Mutations at the interface between an antibody Fv and a PAAR repeat-containing protein

The target is a PAAR repeat-containing protein from Burkholderiaceae: MATMLAIKGNRTTTGGQVLEGDENFSDENGALAKDGGLASCGRCGHPGPMLGTAQGWGLTGATAAVKDNDIVACQCPRGVNRVIARSEYYDG

The starting binder is an antibody Fv with heavy (HC) and light (LC) variable domains: VH: EVQLVQSGAEVKKPGSSVKVSCKASGYTFTYSYIHWVRQAPGQGLEWIGEIVVRFGITKYNQKFKDRATLTVDKSTSTAYMELSSLRSEDTAVYYCARDDVGGDELLFEVWGQGTLVTVSS VL: DIQMTQSPSSVSASVGDRVTITCKASQSIDDSLAWYQQKPGKSPKLLIYKDDTLASGVPSRFSDSGSGTDFTLTISSLQPEDFATYFCQQLDDLPETFGGGTKVEIK

Co-folded model of the target and the binder:
């Protein structure tokens, strides 16, 4: 089953947002988020890297794109802050 | 199979440091958090901290923040916990435990066998 | 820090008995709780986490109930291999904290 991929500007479960996308993998549909890119957190207020799990996307400086529900490693306990993907990009 | 194999027991003097290793196999090491937990003899469990393997990001229990250092070596799939300024109350079994990034809500499903650290003068 | 108060500290029971162990959190942790079993000289083994989810290979005689601050682990019919110490762990806030443990001993 295909899983939606995140782009810059997508929200997170704590009310944060994806702060970074790959400028070399972007178009009118948005800049694709990448493993290690920053997202903010509405609960702790500290941004952290996204732990992208969509392998094989060949992004600039990263080996993976970010799936819906991937973890943001902010200052909250694991799994509290997760990406809500809303884009035209799909994995699989 | 998924395994965490820890280094052997250590006997240390007060004021010294110990570095315990935790070698992972059977899964993609960078797709995990490694947690460190200790258990003093006859006592309960105490969380020391965690490290996000892929990025080296650490979080520490405030009790240990000034003395504990968590690191990883991705090339050998090994996590390390170093505890400095050792005291006799640091005598405990130290465990590493895996938390899979791709897993749903599972925590601490795979544990190392434990490393006894004895601090005595 | 969220304090986890576990009771009883020990229980003596016979094979076939129903055993109930409780954990109380100092503040609401919703359903963010895990239970572990530990035998002497061994590392802890995950039993149950959030929403009564059994870990792989854990028999159905183990169950969990509760939410908010009060949680219960139940062993419906105690087996010889269940004599161990049991710990709860809250997963809601850092530092992650454990209950003090409940030792289940043969009567």
């Amino acid at each position: 089953m295909a899983t939606m991929l995140a782009i810059k500007g997508n929200r997170t479960t704590t009310g944060g947002q994806v702060l970074e996308g790959d400028e070399n993998f972007s178009d009118e549909n948005g800049a694709l988020a990448k493993d290690g890119g920053l997202a903010s957190c509405g609960r702790c207020g500290h941004p952290g890297p996204m732990l992208g799990t969509a392998q094989g996307w060949g992004l600039t400086g990263a080996t993976a794109a970010v799936k819906d529900n991937d973890i943001v490693a902010c200052q909250c306990p694991r799994g509290v802050n997760r990406v809500i993907a809303r884009s035209e990009y799909y994995d699989g | 199979e998924v395994q965490l194999v820890q280094s052997g027991a250590e006997v240390k003097k007060p004021g010294s440091s110990v570095k315990v290793s935790c070698k992972a196999s059977g899964y993609t090491f960078t797709y995990s958090y490694i947690h460190w937990v200790r258990q003093a003899p006859g006592q309960g469990l105490e969380w020391i901290g965690e490290i996000v393997v892929r990025f080296g990001i650490t979080k520490y229990n405030q009790k240990f923040k000034d003395r504990a250092t968590l690191t990883v070596d991705k090339s050998t799939s090994t996590a390390y916990m170093e505890l400095s300024s050792l005291r006799s109350e640091d005598t405990a079994v130290y465990y590493c435990a895996r938390d899979d990034v791709g897993g749903d809500e599972l925590l601490f499903e795979v544990w190392g066998q434990g490393t006894l650290v004895t601090v005595s003068s | 820090d969220i304090q986890m108060t576990q009771s009883p500290s020990s229980v003596s029971a016979s094979v076939g008995d129903r055993v109930t162990i409780t954990c109380k959190a100092s503040q609401s942790i919703d359903d963010s709780l895990a239970w572990y079993q530990q035998k002497p000289g061994k590392s802890p083994k995950l039993l149950i986490y959030k929403d009564d989810t059994l870990a792989s290979g854990v028999p159905s005689r183990f169950s969990d109930s509760g939410s908010g601050t009060d949680f219960t682990l139940t062993i419906s019919s105690l087996q010889p291999e269940d004599f161990a110490t049991y710990f709860c762990q809250q997963l809601d806030d850092l530092p992650e904290t454990f209950g003090g443990g409940t030792k289940v001993e043969i009567k």

The site consists mostly of target loops, with Gly36, Pro49 and Met50 contributed by strands. At the start, HC Tyr33, Val52, Phe55 and Val101 gather around target Leu51, and LC Leu94 rests on target Pro77. Salt bridges join HC Arg54 to target Asp35 and HC Asp99 to target Arg78. Residues are numbered sequentially along each chain, not by an antibody scheme.

All structures and mutational effects are computational predictions, not measurements. Each design is built on and compared with the best so far, called the reference.

HC p.Arg54Leu + HC p.Leu106Phe + LC p.Leu94Ile greatly reduces predicted binding. In the reference, Arg54 of CDR-H2 pairs with target Asp35 and hydrogen bonds to the backbone of target Gly52, and a leucine side chain can do neither. That loss is a plausible cause, but the variant cannot be placed reliably on the target, and the other mutations, near target Arg78 and Pro77, may contribute.

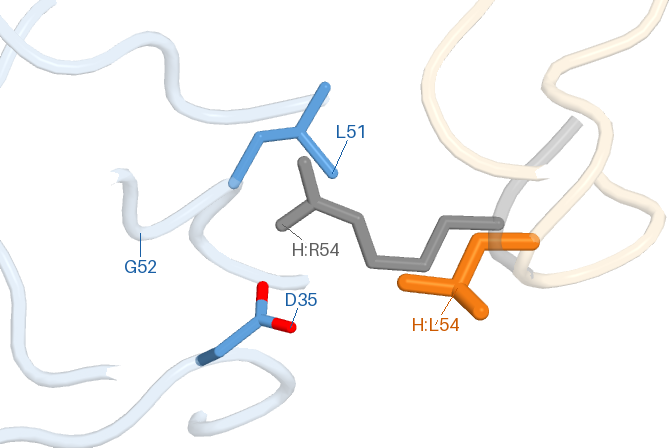
HC p.Arg54Leu beside target Asp35, Leu51 and Gly52, with the old side chain gray, the new one orange and target residues blue. In every panel, a dashed line is a polar contact in that particular model; some don't hold up in repeat predictions, and the text doesn't count them.

With HC p.Phe108Met, predicted binding is essentially unchanged. Neither side chain makes a lasting contact with the target from this CDR-H3 position, which probably explains the tolerance. Phenylalanine is retained.

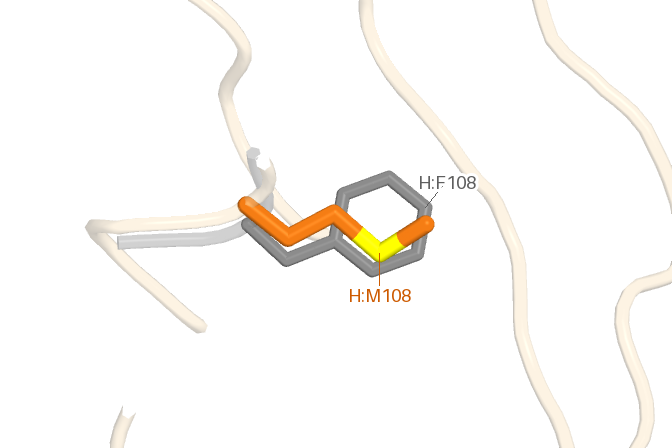
HC p.Phe108Met, with no target residue near enough to be drawn.

HC p.Asp99Gln leaves predicted affinity about level and is not adopted. This CDR-H3 residue still lies against target Arg78, but a hydrogen bond replaces its salt bridge. HC Glu50 and LC Glu96 now pair with the arginine, suggesting that neighbouring acids can make up for the missing charge.

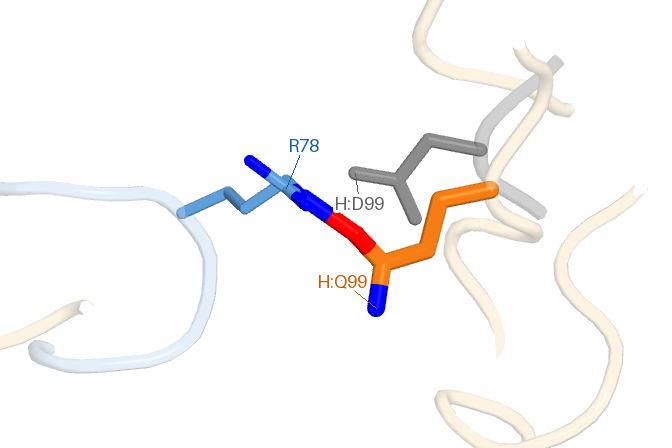
HC p.Asp99Gln beside target Arg78.

HC p.Lys59Asn makes no appreciable difference to predicted binding. The CDR-H2 lysine lies along target Gln75 and hydrogen bonds to the backbone of target Cys74 and Cys76, whereas the shorter asparagine hardly reaches this loop. Either those contacts matter little or a new salt bridge between LC Asp92 and target Arg43 offsets their loss. The lysine stays.

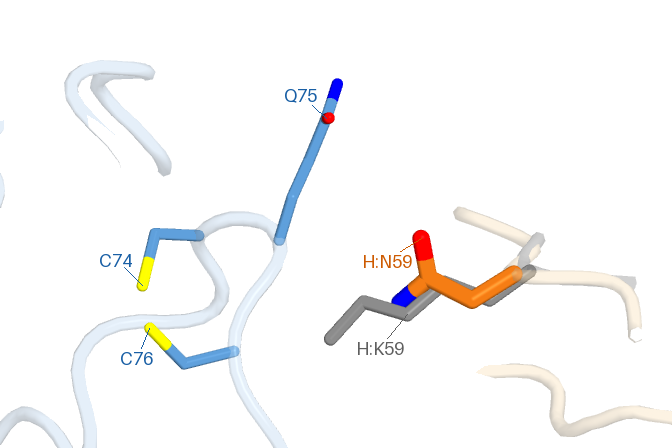
HC p.Lys59Asn beside target Cys74, Gln75 and Cys76.

For HC p.Val52Tyr + HC p.Phe55Trp + LC p.Leu91Tyr, predicted affinity falls sharply. In the reference, HC Val52 meets target Leu51, HC Phe55 covers target Gly36, Pro49 and Leu51, and LC Leu91 grazes target Pro77. Enlarging both CDR-H2 residues may overcrowd the hydrophobic patch, although there is no dependable model of the complex to confirm this.

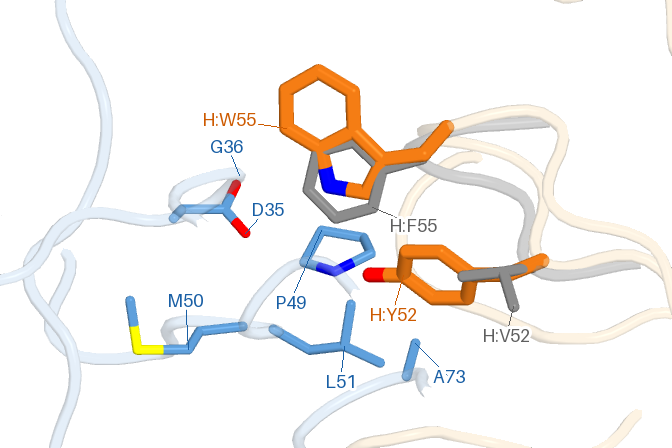
HC p.Val52Tyr + HC p.Phe55Trp near target Gly36, Pro49, Met50 and Leu51.

HC p.Leu106Pro + LC p.Leu91Tyr + LC p.Leu94Tyr greatly improves predicted binding, and all three mutations enter the reference. Where LC Leu94 only rested on target Pro77, the CDR-L3 tyrosine lies against both Cys76 and Pro77 and hydrogen bonds to the Cys76 backbone. An aromatic ring suits the nonpolar face of proline, and a hydroxyl suits exposed backbone. HC Pro106 and LC Tyr91 remain marginal contacts of target Arg78 and Pro77, respectively.

Elsewhere, HC Phe55 gains contact with target Met50, HC Val101 reaches target Ile71, and the HC Glu105 backbone bonds to target Arg78, while HC Lys59 loses its backbone bonds. LC Tyr94 shows the clearest local change, but this design does not isolate its effect.

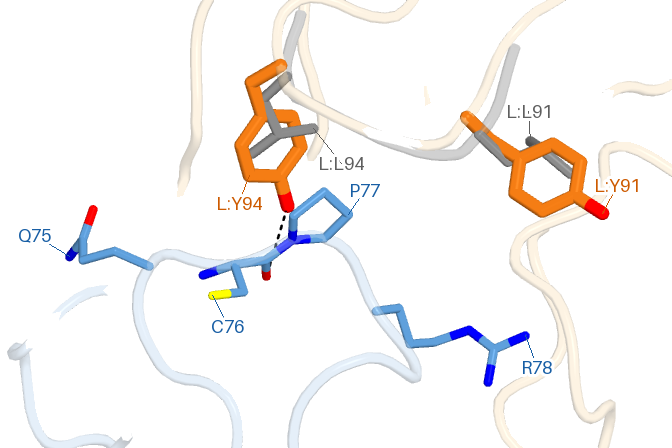
LC p.Leu91Tyr + LC p.Leu94Tyr beside target Gln75, Cys76, Pro77 and Arg78.

HC p.Asp104Ile reduces predicted binding. The backbone of this CDR-H3 aspartate hydrogen bonds to target Arg82, while isoleucine only brushes target Asn69, Arg78 and Arg82. Backbone bonds from HC Val101 to target Arg78 and from LC Asp92 to target Arg43 also disappear. A branched hydrophobic residue probably fits poorly in these basic surroundings and may alter the loop's shape.

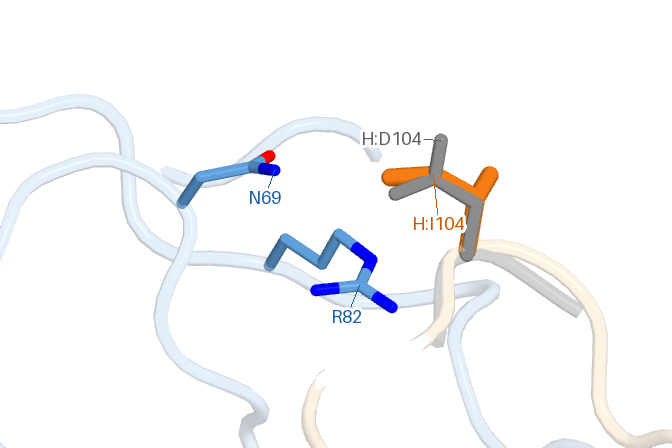
HC p.Asp104Ile beside target Asn69 and Arg82.

With HC p.Arg54His, predicted affinity rises, and the mutation is carried forward. Histidine gives up the salt bridge to target Asp35 and the bond to target Gly52, but it hydrogen bonds to Asp35 and stays against both Asp35 and Leu51. HC Tyr31 also gains contact with target Leu51, and HC Tyr33 with target Ile71. The compact ring may let neighbouring residues settle closer while still offering the aspartate a polar partner, which leucine could not.

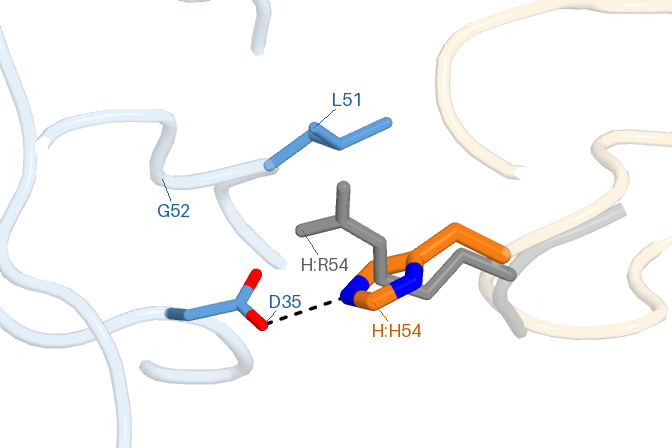
HC p.Arg54His beside target Asp35, Leu51 and Gly52.

HC p.Thr30Phe + HC p.Asp99Leu + HC p.Gly102Glu causes a large drop in predicted affinity. HC Leu99 still touches target Arg78 but cannot pair with its charge. HC Phe30 finds no lasting contact, and HC Glu102 only skims target Thr53. The binder shifts, and the backbones of HC Asp100 and Val101 lose their bonds to Arg78. A nonpolar neighbour for the arginine and the loss of a flexible glycine are both possible causes.

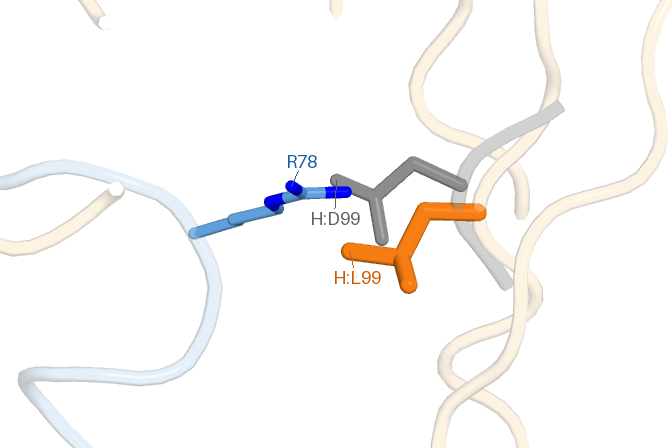
HC p.Asp99Leu beside target Arg78.

Under HC p.Asp99Arg + LC p.Asp93Ser + LC p.Tyr94Val, predicted binding is strongly reduced. No trustworthy placement emerges, so any explanation rests on the reference contacts. HC Arg99 would put a positive charge next to target Arg78, and LC Val94 lacks the ring and hydroxyl that suit target Cys76 and Pro77. LC Asp93 has only slight contact with target Arg43 and Pro77 to lose.

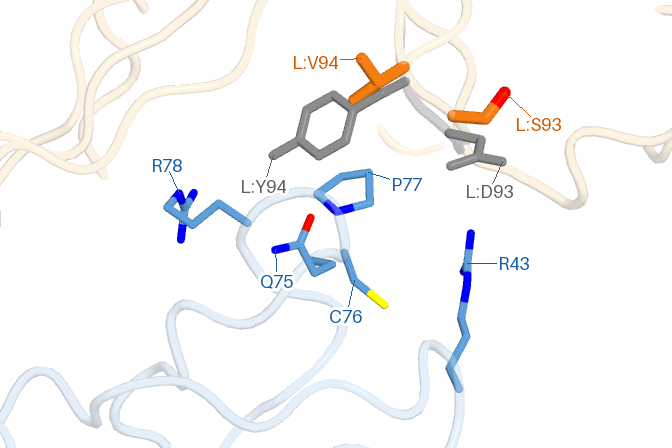
LC p.Asp93Ser + LC p.Tyr94Val, laid onto the reference pose, near target Arg43, Cys76, Pro77 and Arg78.

LC p.Tyr94Trp lowers predicted affinity steeply. Tryptophan keeps the contact with target Pro77 but loses both the packing against target Cys76 and the bond to its backbone. A new bond from HC Lys59 to the backbone of target Gln75 does not compensate. Because this mutation stands alone, it indicates that aromatic character is insufficient here, and that tyrosine's shape and hydroxyl probably matter.

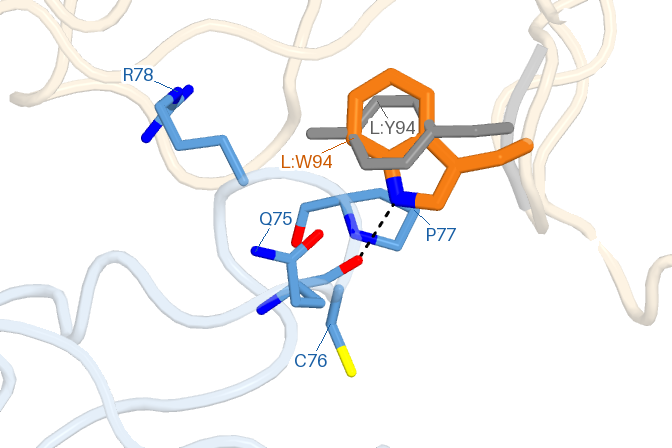
LC p.Tyr94Trp beside target Gln75, Cys76, Pro77 and Arg78.

HC p.Ile34Met + HC p.Asp99Ser + LC p.Thr53Asn gives reduced predicted binding. Serine forfeits the salt bridge and scarcely reaches target Arg78, which loses its bonds to the HC Asp100 and Val101 backbones and instead meets HC His35 and Glu50. HC Tyr33 gains a bond to the backbone of target Gly79. The other two mutated positions have no lasting target contact before or after, but indirect effects cannot be excluded.

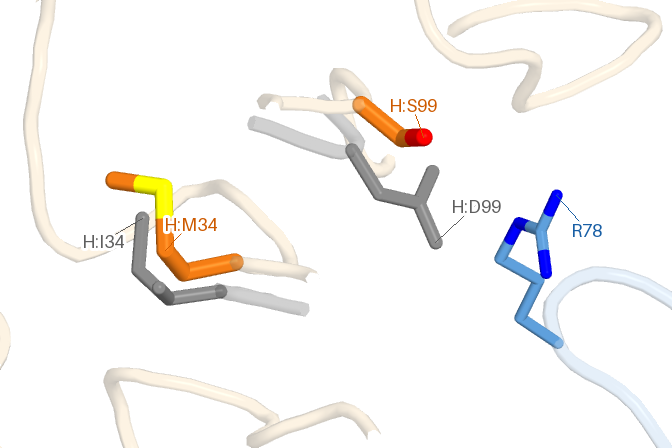
HC p.Ile34Met + HC p.Asp99Ser with target Arg78.

With HC p.Tyr31Trp + HC p.Phe55Val + HC p.Asp99Arg, predicted affinity falls far below that of the reference. The complex cannot be modelled with confidence, and each mutation is suspect. HC Tyr31 normally lies on target Leu51 and Thr53 and hydrogen bonds to target Gln55. Valine is probably too small to cover the patch beneath HC Phe55, and arginine again risks repelling target Arg78.

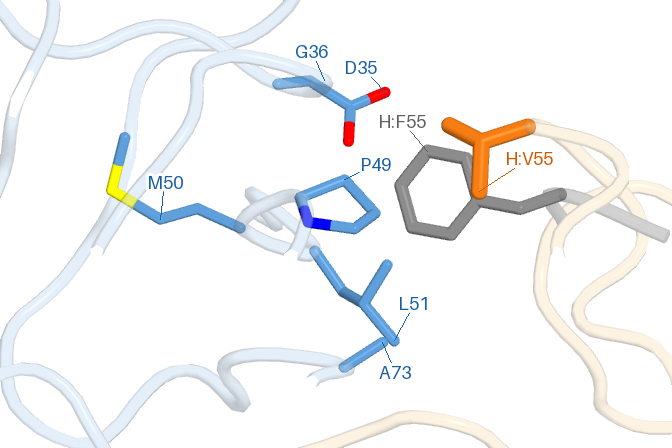
HC p.Phe55Val near target Gly36, Pro49, Met50 and Leu51.

HC p.Tyr33Trp + HC p.Gly103Ala + LC p.Tyr94Thr severely reduces predicted binding. The larger CDR-H1 ring adds target Ala73 to its contacts with Ile71 and Arg78, and HC Lys59 gains bonds to the target backbone. However, HC Ala103 loses the backbone bond to target Arg82, and LC Thr94 hardly touches the loop that tyrosine gripped. These losses seem to outweigh the gains, consistent with the sensitivity of LC position 94.

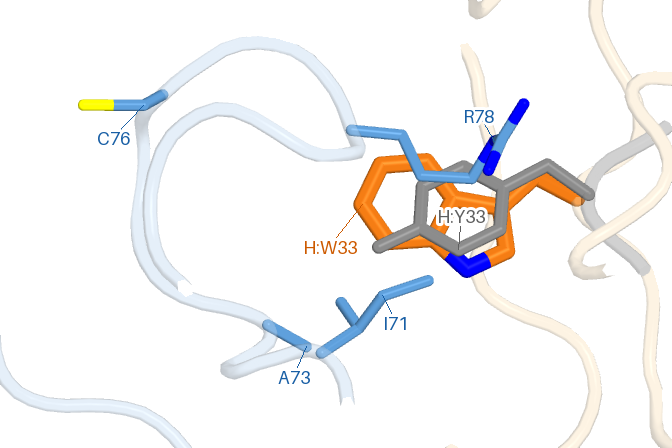
HC p.Tyr33Trp beside target Ile71, Ala73, Cys76 and Arg78.

HC p.Tyr31Gln + HC p.Pro106Tyr + LC p.Tyr94Leu yields much lower predicted affinity. The design removes the ring lying on target Leu51 and Thr53, replaces a proline that now sits against target Arg78, and restores the original leucine beside target Pro77. Its binding geometry is too uncertain to show new contacts, and the three effects cannot be separated.

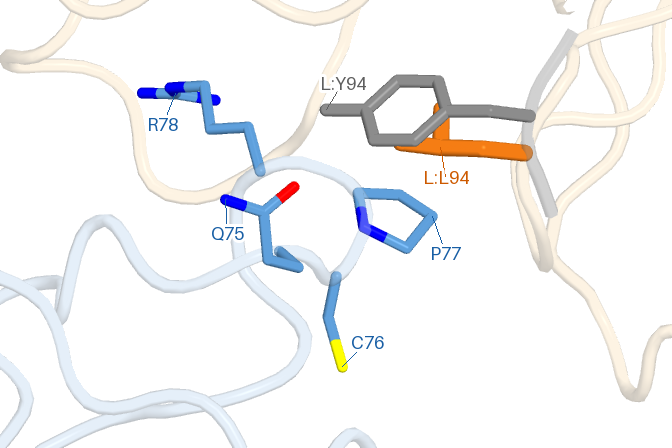
LC p.Tyr94Leu beside target Gln75, Cys76, Pro77 and Arg78.

With HC p.Val52Leu + HC p.Asp99Ser + LC p.Glu96Asp, predicted binding is improved, and the design becomes the reference. HC Leu52 reaches target Ile71, whereas the valine no longer had a lasting contact. HC Ser99 again gives up the salt bridge to target Arg78, but LC Asp96 forms one where the longer glutamate did not. The arginine also pairs with HC Glu50, rests against HC His35 and bonds to the HC Pro106 backbone, releasing the backbones of HC Asp100 and Val101. HC Tyr33 loses contact with target Ile71.

The same serine and the same HC His35 and Glu50 contacts appeared earlier in a design with reduced predicted binding. The difference may therefore lie with HC Leu52, LC Asp96 or both, although neither is tested alone.

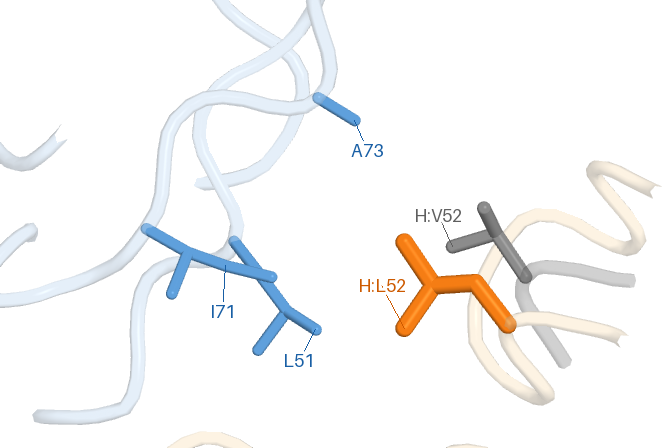
HC p.Val52Leu beside target Leu51, Ile71 and Ala73.

The best design overall thus carries HC p.Val52Leu + HC p.Arg54His + HC p.Asp99Ser + HC p.Leu106Pro + LC p.Leu91Tyr + LC p.Leu94Tyr + LC p.Glu96Asp. Its predicted binding is greatly improved over the start, and its interface is modelled with confidence.

Its sequence is: VH: EVQLVQSGAEVKKPGSSVKVSCKASGYTFTYSYIHWVRQAPGQGLEWIGEILVHFGITKYNQKFKDRATLTVDKSTSTAYMELSSLRSEDTAVYYCARSDVGGDEPLFEVWGQGTLVTVSS VL: DIQMTQSPSSVSASVGDRVTITCKASQSIDDSLAWYQQKPGKSPKLLIYKDDTLASGVPSRFSDSGSGTDFTLTISSLQPEDFATYFCQQYDDYPDTFGGGTKVEIK

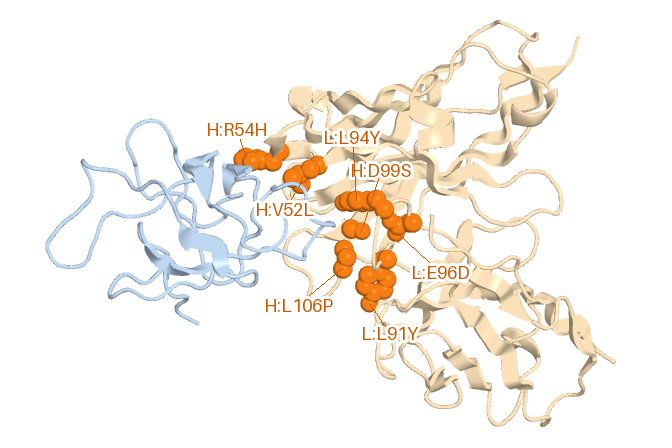
The final complex, with the target pale blue, the binder pale orange and side chains that differ from the start as orange spheres.

Against this target, the predictions favor a binder that encloses target Arg78 with acids and rings. Here HC Glu50 and LC Asp96 supply the charge, while HC Tyr33, His35 and Pro106 supply packing. An acid at HC position 99 appears dispensable when others take over. At LC position 94 the preference is for tyrosine, which lies on target Pro77 and bonds to nearby backbone, that of Arg78 in the final design.

Over the hydrophobic surface formed by target Pro49, Met50, Leu51 and Ile71, the predictions favor aromatic HC Phe55 with aliphatic HC Leu52 and Val101. At its polar edge they favor rings that also hydrogen bond, HC His54 to target Asp35 and HC Tyr31 to target Gln55. They also favor keeping HC Val101 to Asp104 intact, as this stretch presents its backbone to target Arg82. The clearest changes to avoid are tryptophan at LC position 94 and isoleucine at HC position 104. Arginine or leucine at HC position 99, smaller residues at LC position 94 and larger aromatics at HC positions 52 and 55 are also disfavored, though only on the evidence of combined mutations.